Designing a minibinder against a vigilin-like protein

The target, a vigilin-like protein from Euteleostomi or possibly one domain of it: ENERTKDLIVEQRFHRTIIGQKGEKIKEVRDKFPEVIINFPDPSQKSDIVQLRGPKNEVEKCAKFLQKIIADLIENSFSLSVPIFKQFHKNIIGKGGANIKKVRL

The starting minibinder, 83 residues long: GEIHPSEVESALLTFIRVKGSDIIDLLIELEPVNKVVYATIDLKKGEVEFESDFPLSDDMIEMLVEMTREGLKKFLKFLEENQ

Folding the sequences together gives this model.
């Protein structure tokens, strides 16, 4: 009854940074606002909507906290489009199955 | 499921640095295959870790590394200019 649902517009490209690789960053927010359910859309849905649900006052506080984080991320972000050169069309048989790979730059 | 670099025509790279961190988050959106690769760049170690929900072949990694190197140069210049 006193529950509020609030939608935040957050470009999907920032969702992973807000969540953190293993959810460690969003955990800090959830710990601060334990009564607020924070729902990020499935990556496949291409949605910019992050939903907050919980007690009205806590939802508003959580929204303001997240909006400040998001504003800072936007200001410190940089996007560019890179065309793919055909030199990467080598016939190399890659190893399947590696979903995480660390590489030296 | 494996995606070959020849299936990718372009990528949209988004670099994000959080204040006080040597870590840069990078989102790579591959077109037209509509796949996303997440990357975490550790500036202090000079390393990148790629993560995806599809297999990353050696050819794909080579492409991703090259894009990351070139994009990172531009991002670092952006950060320097926008202290």
């Amino acid at each position: 009854e006193n529950e509020r649902t609030k939608d935040l517009i957050v470009e999907q490209r920032f969702h992973r940074t807000i969540i953190g690789q293993k959810g460690e960053k969003i955990k800090e927010v959830r710990d601060k606002f334990p009564e607020v359910i924070i729902n990020f859309p499935d990556p496949s849905q291409k949605s910019d909507i992050v939903q907050l649900r919980g007690p009205k006052n806590e939802v508003e506080k959580c929204a303001k906290f997240l909006q400040k984080i998001i504003a800072d991320l936007i200001e410190n972000s940089f996007s560019l489009s890179v065309p793919i050169f055909k030199q990467f069309h080598k016939n190399i048989i890659g190893k399947g199955g590696a979903n995480i790979k660390k590489v030296r730059l | 499921g494996e995606i070959h670099p020849s299936e990718v025509e372009s990528a949209l790279l988004t670099f994000i640095r959080v204040k006080g961190s040597d870590i840069i988050d990078l989102l790579i959106e591959l077109e037209p295959v509509n796949k996303v690769v997440y990357a975490t760049i550790d500036l202090k170690k000079g390393e990148v870790e790629f993560e995806s929900d599809f297999p990353l072949s050696d050819d794909m990694i080579e492409m991703l590394v090259e894009m990351t190197r070139e994009g990172l140069k531009k991002f670092l210049k952006f950060l320097e200019e926008n202290q």

At the outset, binder strand 1 pairs with the target's backbone from N76 to I84, and strand 4 pairs from K101 to L105. The binder's helix lies against both stretches, while its sheet also meets the target helix carrying R13, F14, R16 and T17. All structures and binding effects here come from computation rather than measurement. Each trial mutates the best design so far, the incumbent.

1. What happens when I16->V, L27->F and L56->I are made together? Binder I16, on strand 1, touches target F14, T17 and L73; L27, on strand 2, touches target R13; and loop residue L56 shares a backbone hydrogen bond with target A98. Prediction: the design ranks far higher, and all three mutations carry forward. V16 meets target R13 and F14, F27 meets target Q12, and I56 has no lasting contact. Strand 1 slides along the target, so that binder A11 pairs with target I84 instead of V82. This new register may explain the gain, but no single mutation can be credited.

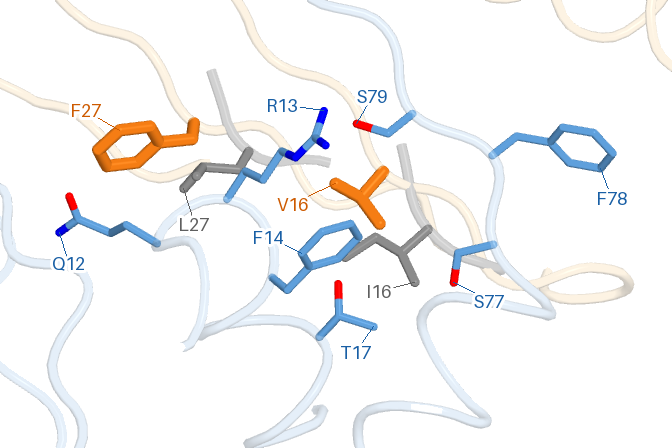
I16->V and L27->F near target Q12, R13, F14 and T17, with old side chains in gray, new ones in orange and target residues in blue. Dashes in these pictures mark polar contacts in a single prediction; some don't hold up in repeat predictions, and the text doesn't count them.

2. What does V16->Y do, where the binder's valine rests against target R13 and F14? Prediction: it greatly destabilizes the complex, so V16 stays. Tyrosine keeps those neighbors and reaches target S79, but binder D25 parts from target R16, and binder F78 from target F78. The ring is probably too bulky to fit without disturbing the surrounding interface.

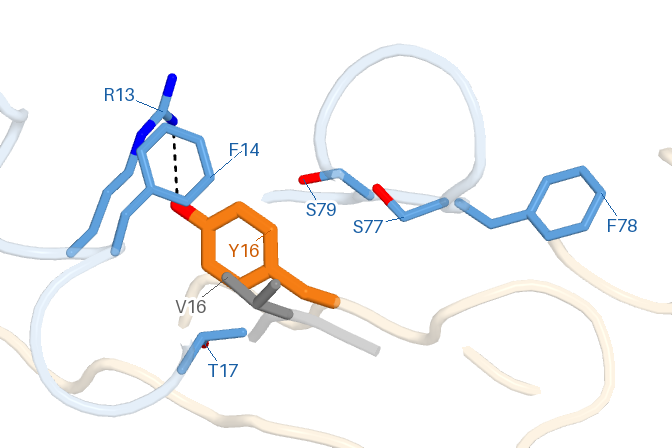
V16->Y beside target R13, F14 and S79.

3. How do D25->E, E29->A and E70->M fare? On binder strand 2, D25 touches target R16 and hydrogen-bonds to T17, while E29 grazes target K46. In the binder's helix, E70 lies against target I84. Prediction: the ranking hardly moves, and the incumbent stands. E25 touches target R16 and T17 without the hydrogen bond, A29 has no regular partner, and M70 still meets target I84. None of the original side chains seems essential, although opposing effects could cancel.

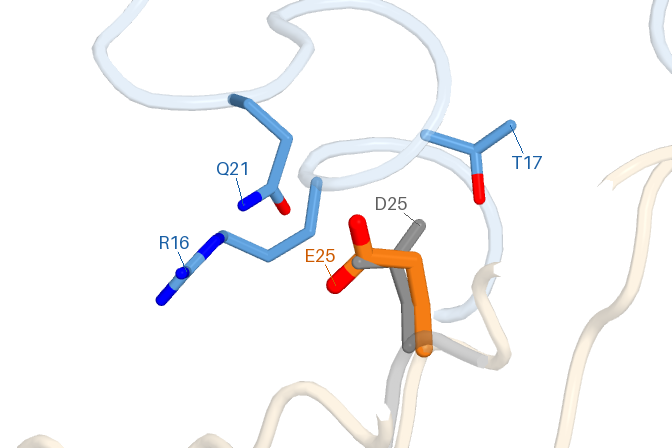
D25->E with target R16, T17 and Q21.

4. Does G46->E matter, at a strand 4 glycine that hydrogen-bonds to the backbone of target L105? Prediction: binding is essentially unchanged, and G46 is retained. Glutamate makes the same bond, though binder I41 loses touch with target L105. Backbone pairing here apparently does not require glycine.

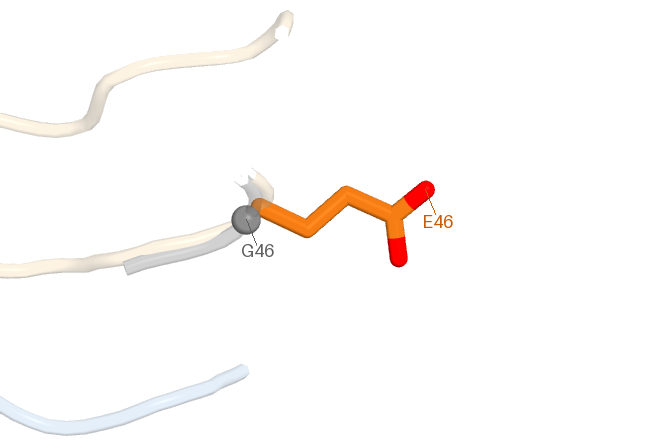
G46->E, with no target residue near enough to draw.

5. What follows from V16->A, at the binder position facing target R13 and F14? Prediction: this is a poorer predicted binder, and it is set aside. Alanine only brushes target F78 and S79. Its methyl group is likely too short to reach the target helix that valine touches.

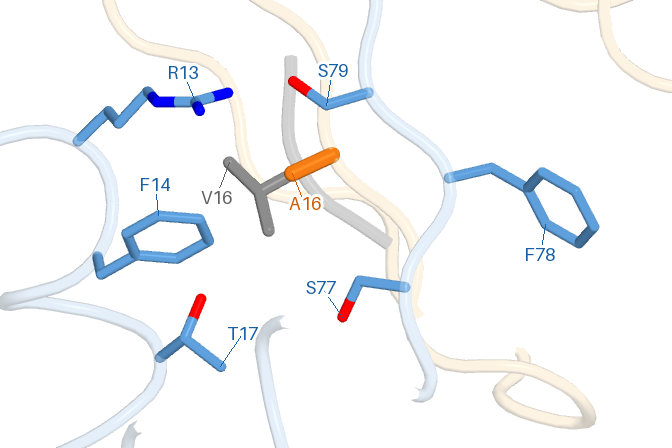
V16->A among target R13, F14, F78 and S79.

6. And V16->I, replacing that same valine next to target R13 and F14? Prediction: the design ranks better and becomes the incumbent. Isoleucine sits against target F14, although binder F15 loses a hydrogen bond to target S79 and binder D25 leaves target R16. With alanine and tyrosine both ranking below valine, a medium-sized, branched side chain seems to fit best. Since this restores the starting residue, the gain in trial 1 probably does not come from valine.

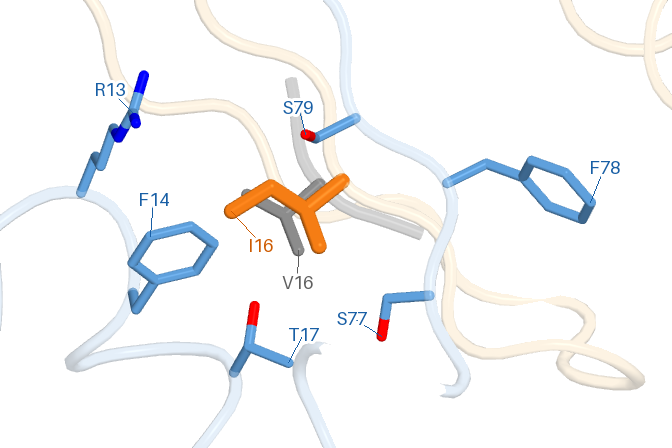
V16->I next to target R13, F14 and T17.

7. What is the effect of K19->F? This binder loop lysine pairs with the backbone of target N76 and lies against target N76 and F78. Prediction: the variant ranks far lower, and K19 remains. The complex cannot be modelled with confidence, so there are no reliable new contacts to explain the drop.

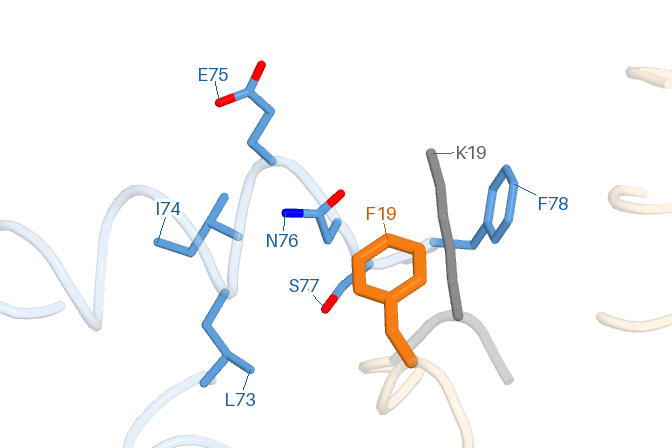
K19->F, laid onto the earlier design's pose, near target L73, N76 and F78.

8. What about G46->N, where the binder's glycine pairs with the backbone of target L105? Prediction: it ranks about level with the incumbent, which stays. Asparagine preserves the hydrogen bond and also leans on target L105. As with glutamate, the backbone seems to do the work, and the added contact counts for little.

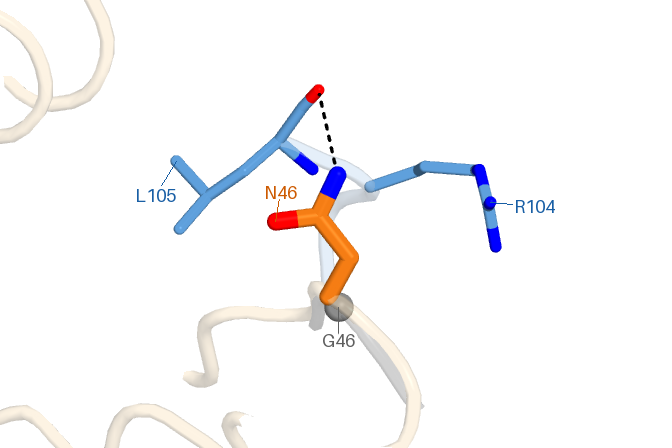
G46->N alongside target R104 and L105.

9. How does the complex respond to F54->Y, F75->W and F78->Y? Binder loop residue F54 skims target A98 and N99, while binder helix residues F75 and F78 both cover target F78, S79 and L80. Prediction: binding is reduced, and the phenylalanines stay. Y54 remains peripheral, W75 and Y78 both lose target S79, and binder K19 and N82 lose target F78. Larger, more polar rings may fit this hydrophobic patch less well, but the three effects cannot be separated.

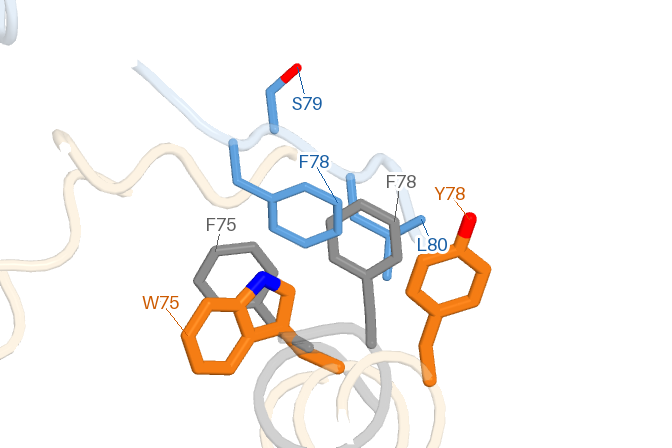
Binder F75->W and F78->Y opposite target F78, S79 and L80.

10. What does E47->G change, given that this binder strand 4 glutamate lies against target K102? Prediction: the rank is much the same, and E47 is kept. Glycine makes only glancing contact with target L105, and nearby contacts lapse, including binder E49 with target I100. The side chain at 47 appears to contribute little.

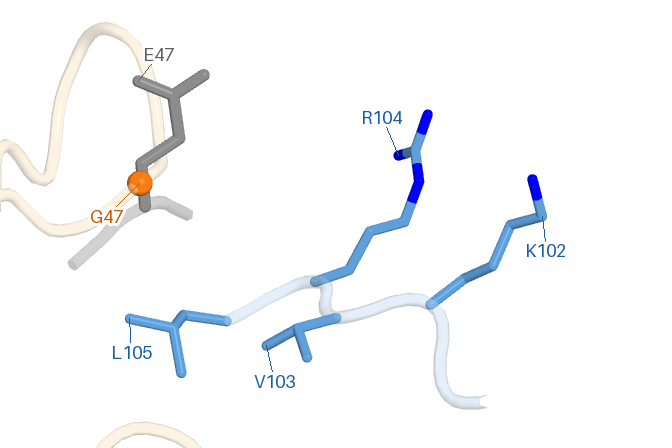
E47->G by target K102, V103, R104 and L105.

11. Where do E9->R, F27->I and F78->Q leave the design? Binder E9, on strand 1, pairs with the backbone of target K86; F27 touches target Q12 and R13; and binder F78 covers target F78, S79 and L80. Prediction: the set strongly destabilizes the complex and is discarded. R9 pairs with target I84 instead, I27 keeps only target R13, and Q78 keeps only target F78. Binder K19 also stops packing against target N76 and F78. Lost aromatic packing is a plausible cause, though altered strand pairing may contribute.

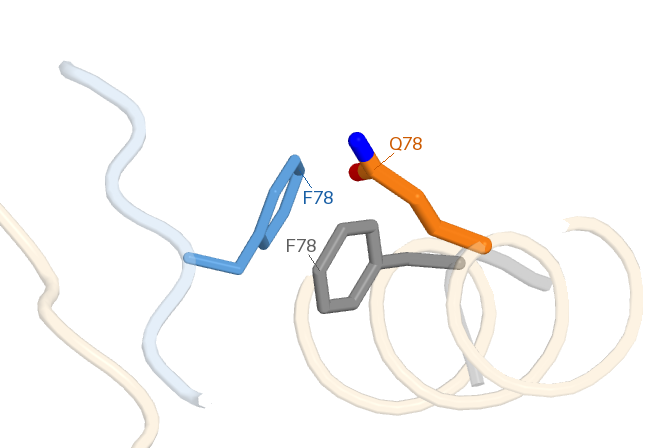
Binder F78->Q beside target F78, with the old binder laid onto the new pose.

12. What comes of G46->W, M67->L and E70->R? Binder G46 pairs with target L105, and binder helix residues M67 and E70 both touch target I84. Prediction: there is no appreciable change in binding, so the incumbent holds. W46 keeps the backbone bond and rests on target L105, L67 touches target I84 and F88, and R70 still meets I84. Leucine presumably supplies packing like methionine's, and position 70 may use its aliphatic stem more than its charge.

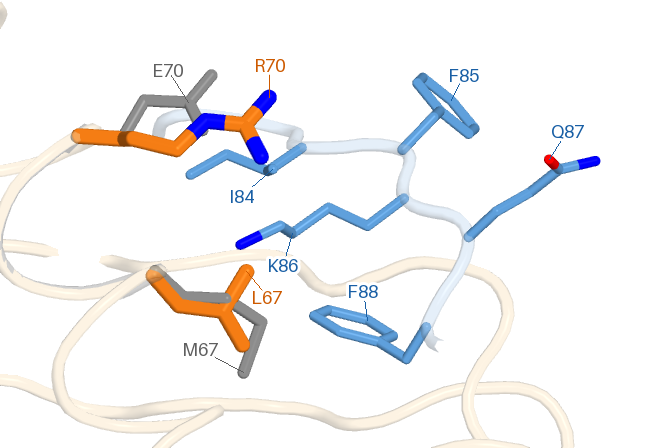
M67->L and E70->R near target I84, K86 and F88.

13. How does F75->K compare, where the binder's ring lies on target F78, S79 and L80? Prediction: it ranks worse and is not adopted. Lysine retains only target L80, and binder F78 loses target S79, despite some new contacts elsewhere. A flexible, charged chain probably covers this nonpolar surface less well than a flat ring.

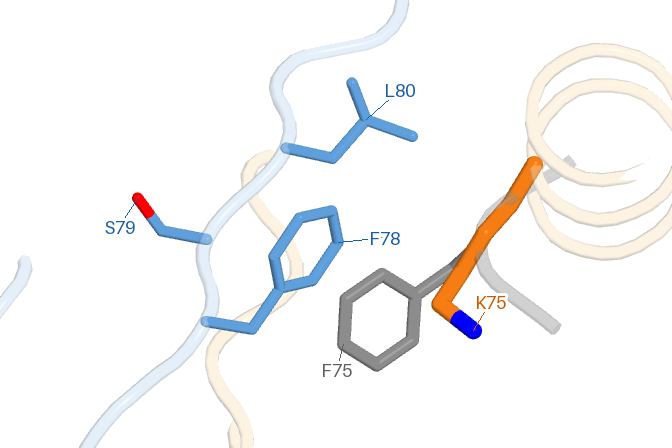
F75->K facing target F78, S79 and L80.

14. What should we expect from F27->E, where the binder's ring meets target Q12 and R13? Prediction: binding is sharply reduced, and the incumbent remains. Glutamate hydrogen-bonds to target Q12 but no longer lies against R13, and binder N34 and V36 lose target K46. An acid beside an arginine might suggest a salt bridge, yet none appears. The new hydrogen bond likely cannot repay the lost nonpolar packing.

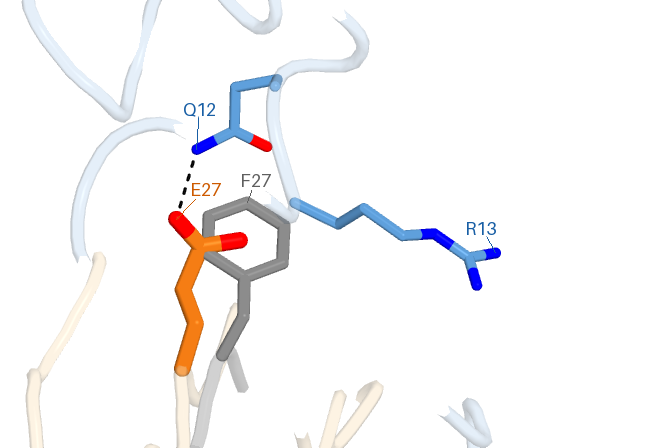
F27->E with target Q12 and R13.

15. And what of F27->M, replacing the same ring against target Q12 and R13? Prediction: the mutation stabilizes the complex, giving a new incumbent. Methionine keeps both neighbors. Binder I16 gains target R13, and the backbones of binder F15 and V36 bond to target S79 and S44, respectively, while hydrogen bonds from binder E9 to target K86 and binder S52 to target N99 drop out. A flexible nonpolar chain may preserve the packing while letting the sheet settle more comfortably.

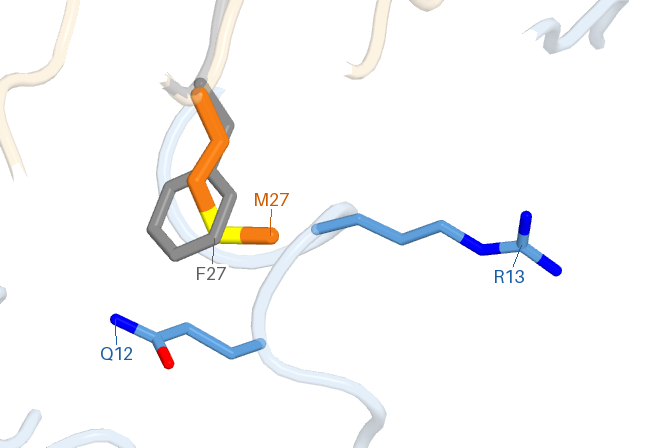
F27->M with target Q12 and R13.

16. What do P5->A, E47->A and V48->I bring? Binder loop residue P5 grazes target F88, E47 now forms a salt bridge with target R104, and V48 pairs with target V103 while touching V103 and L105. Prediction: the variant ranks about equally and is not taken up. A5 has no consistent contact, A47 merely skims target K102 through L105, and I48 reproduces valine's contacts. The salt bridge seems dispensable while strand pairing persists, unless another mutation masks its loss.

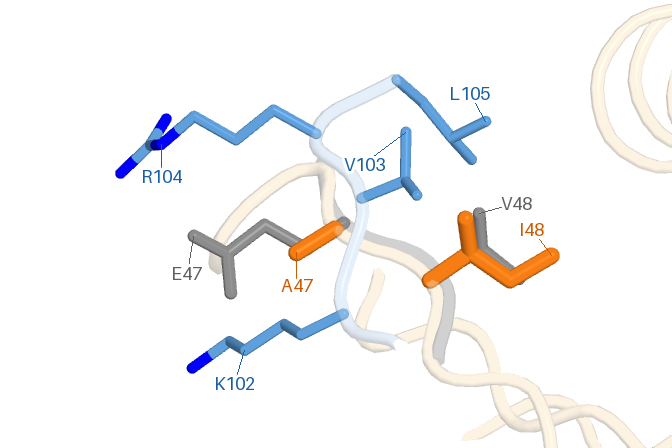
E47->A and V48->I along target K102, V103, R104 and L105.

The best design overall comes from trial 15 and ranks far higher than the start, differing from it by L27->M and L56->I: GEIHPSEVESALLTFIRVKGSDIIDLMIELEPVNKVVYATIDLKKGEVEFESDFPISDDMIEMLVEMTREGLKKFLKFLEENQ

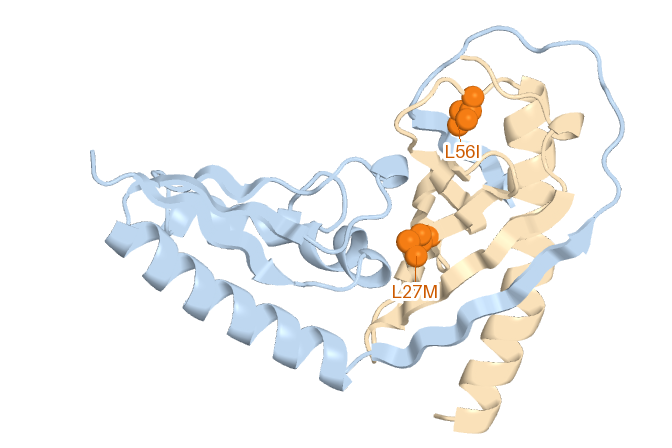
The whole final complex, with the target in pale blue, the binder in pale orange and side chains that differ from the start as orange spheres.

What, then, does this target want? The predictions favor backbone pairing along both edges of the binder's sheet: strand 1 in the register that joins binder A11 to target I84, and strand 4 along target K101 to L105. They favor isoleucine at binder position 16, against target R13 and F14, and flexible, nonpolar methionine at 27, against target Q12 and R13. They also favor keeping binder K19, and phenylalanines at 75 and 78 over target F78 to L80, although binder position 78 is tested only in combination.

The changes predicted to be worth avoiding are a tiny or bulky side chain at binder position 16, phenylalanine at 19, glutamate at 27 and lysine at 75. Binder positions 46, 47 and 70 appear tolerant, and extra contacts alone do not guarantee a better predicted binder.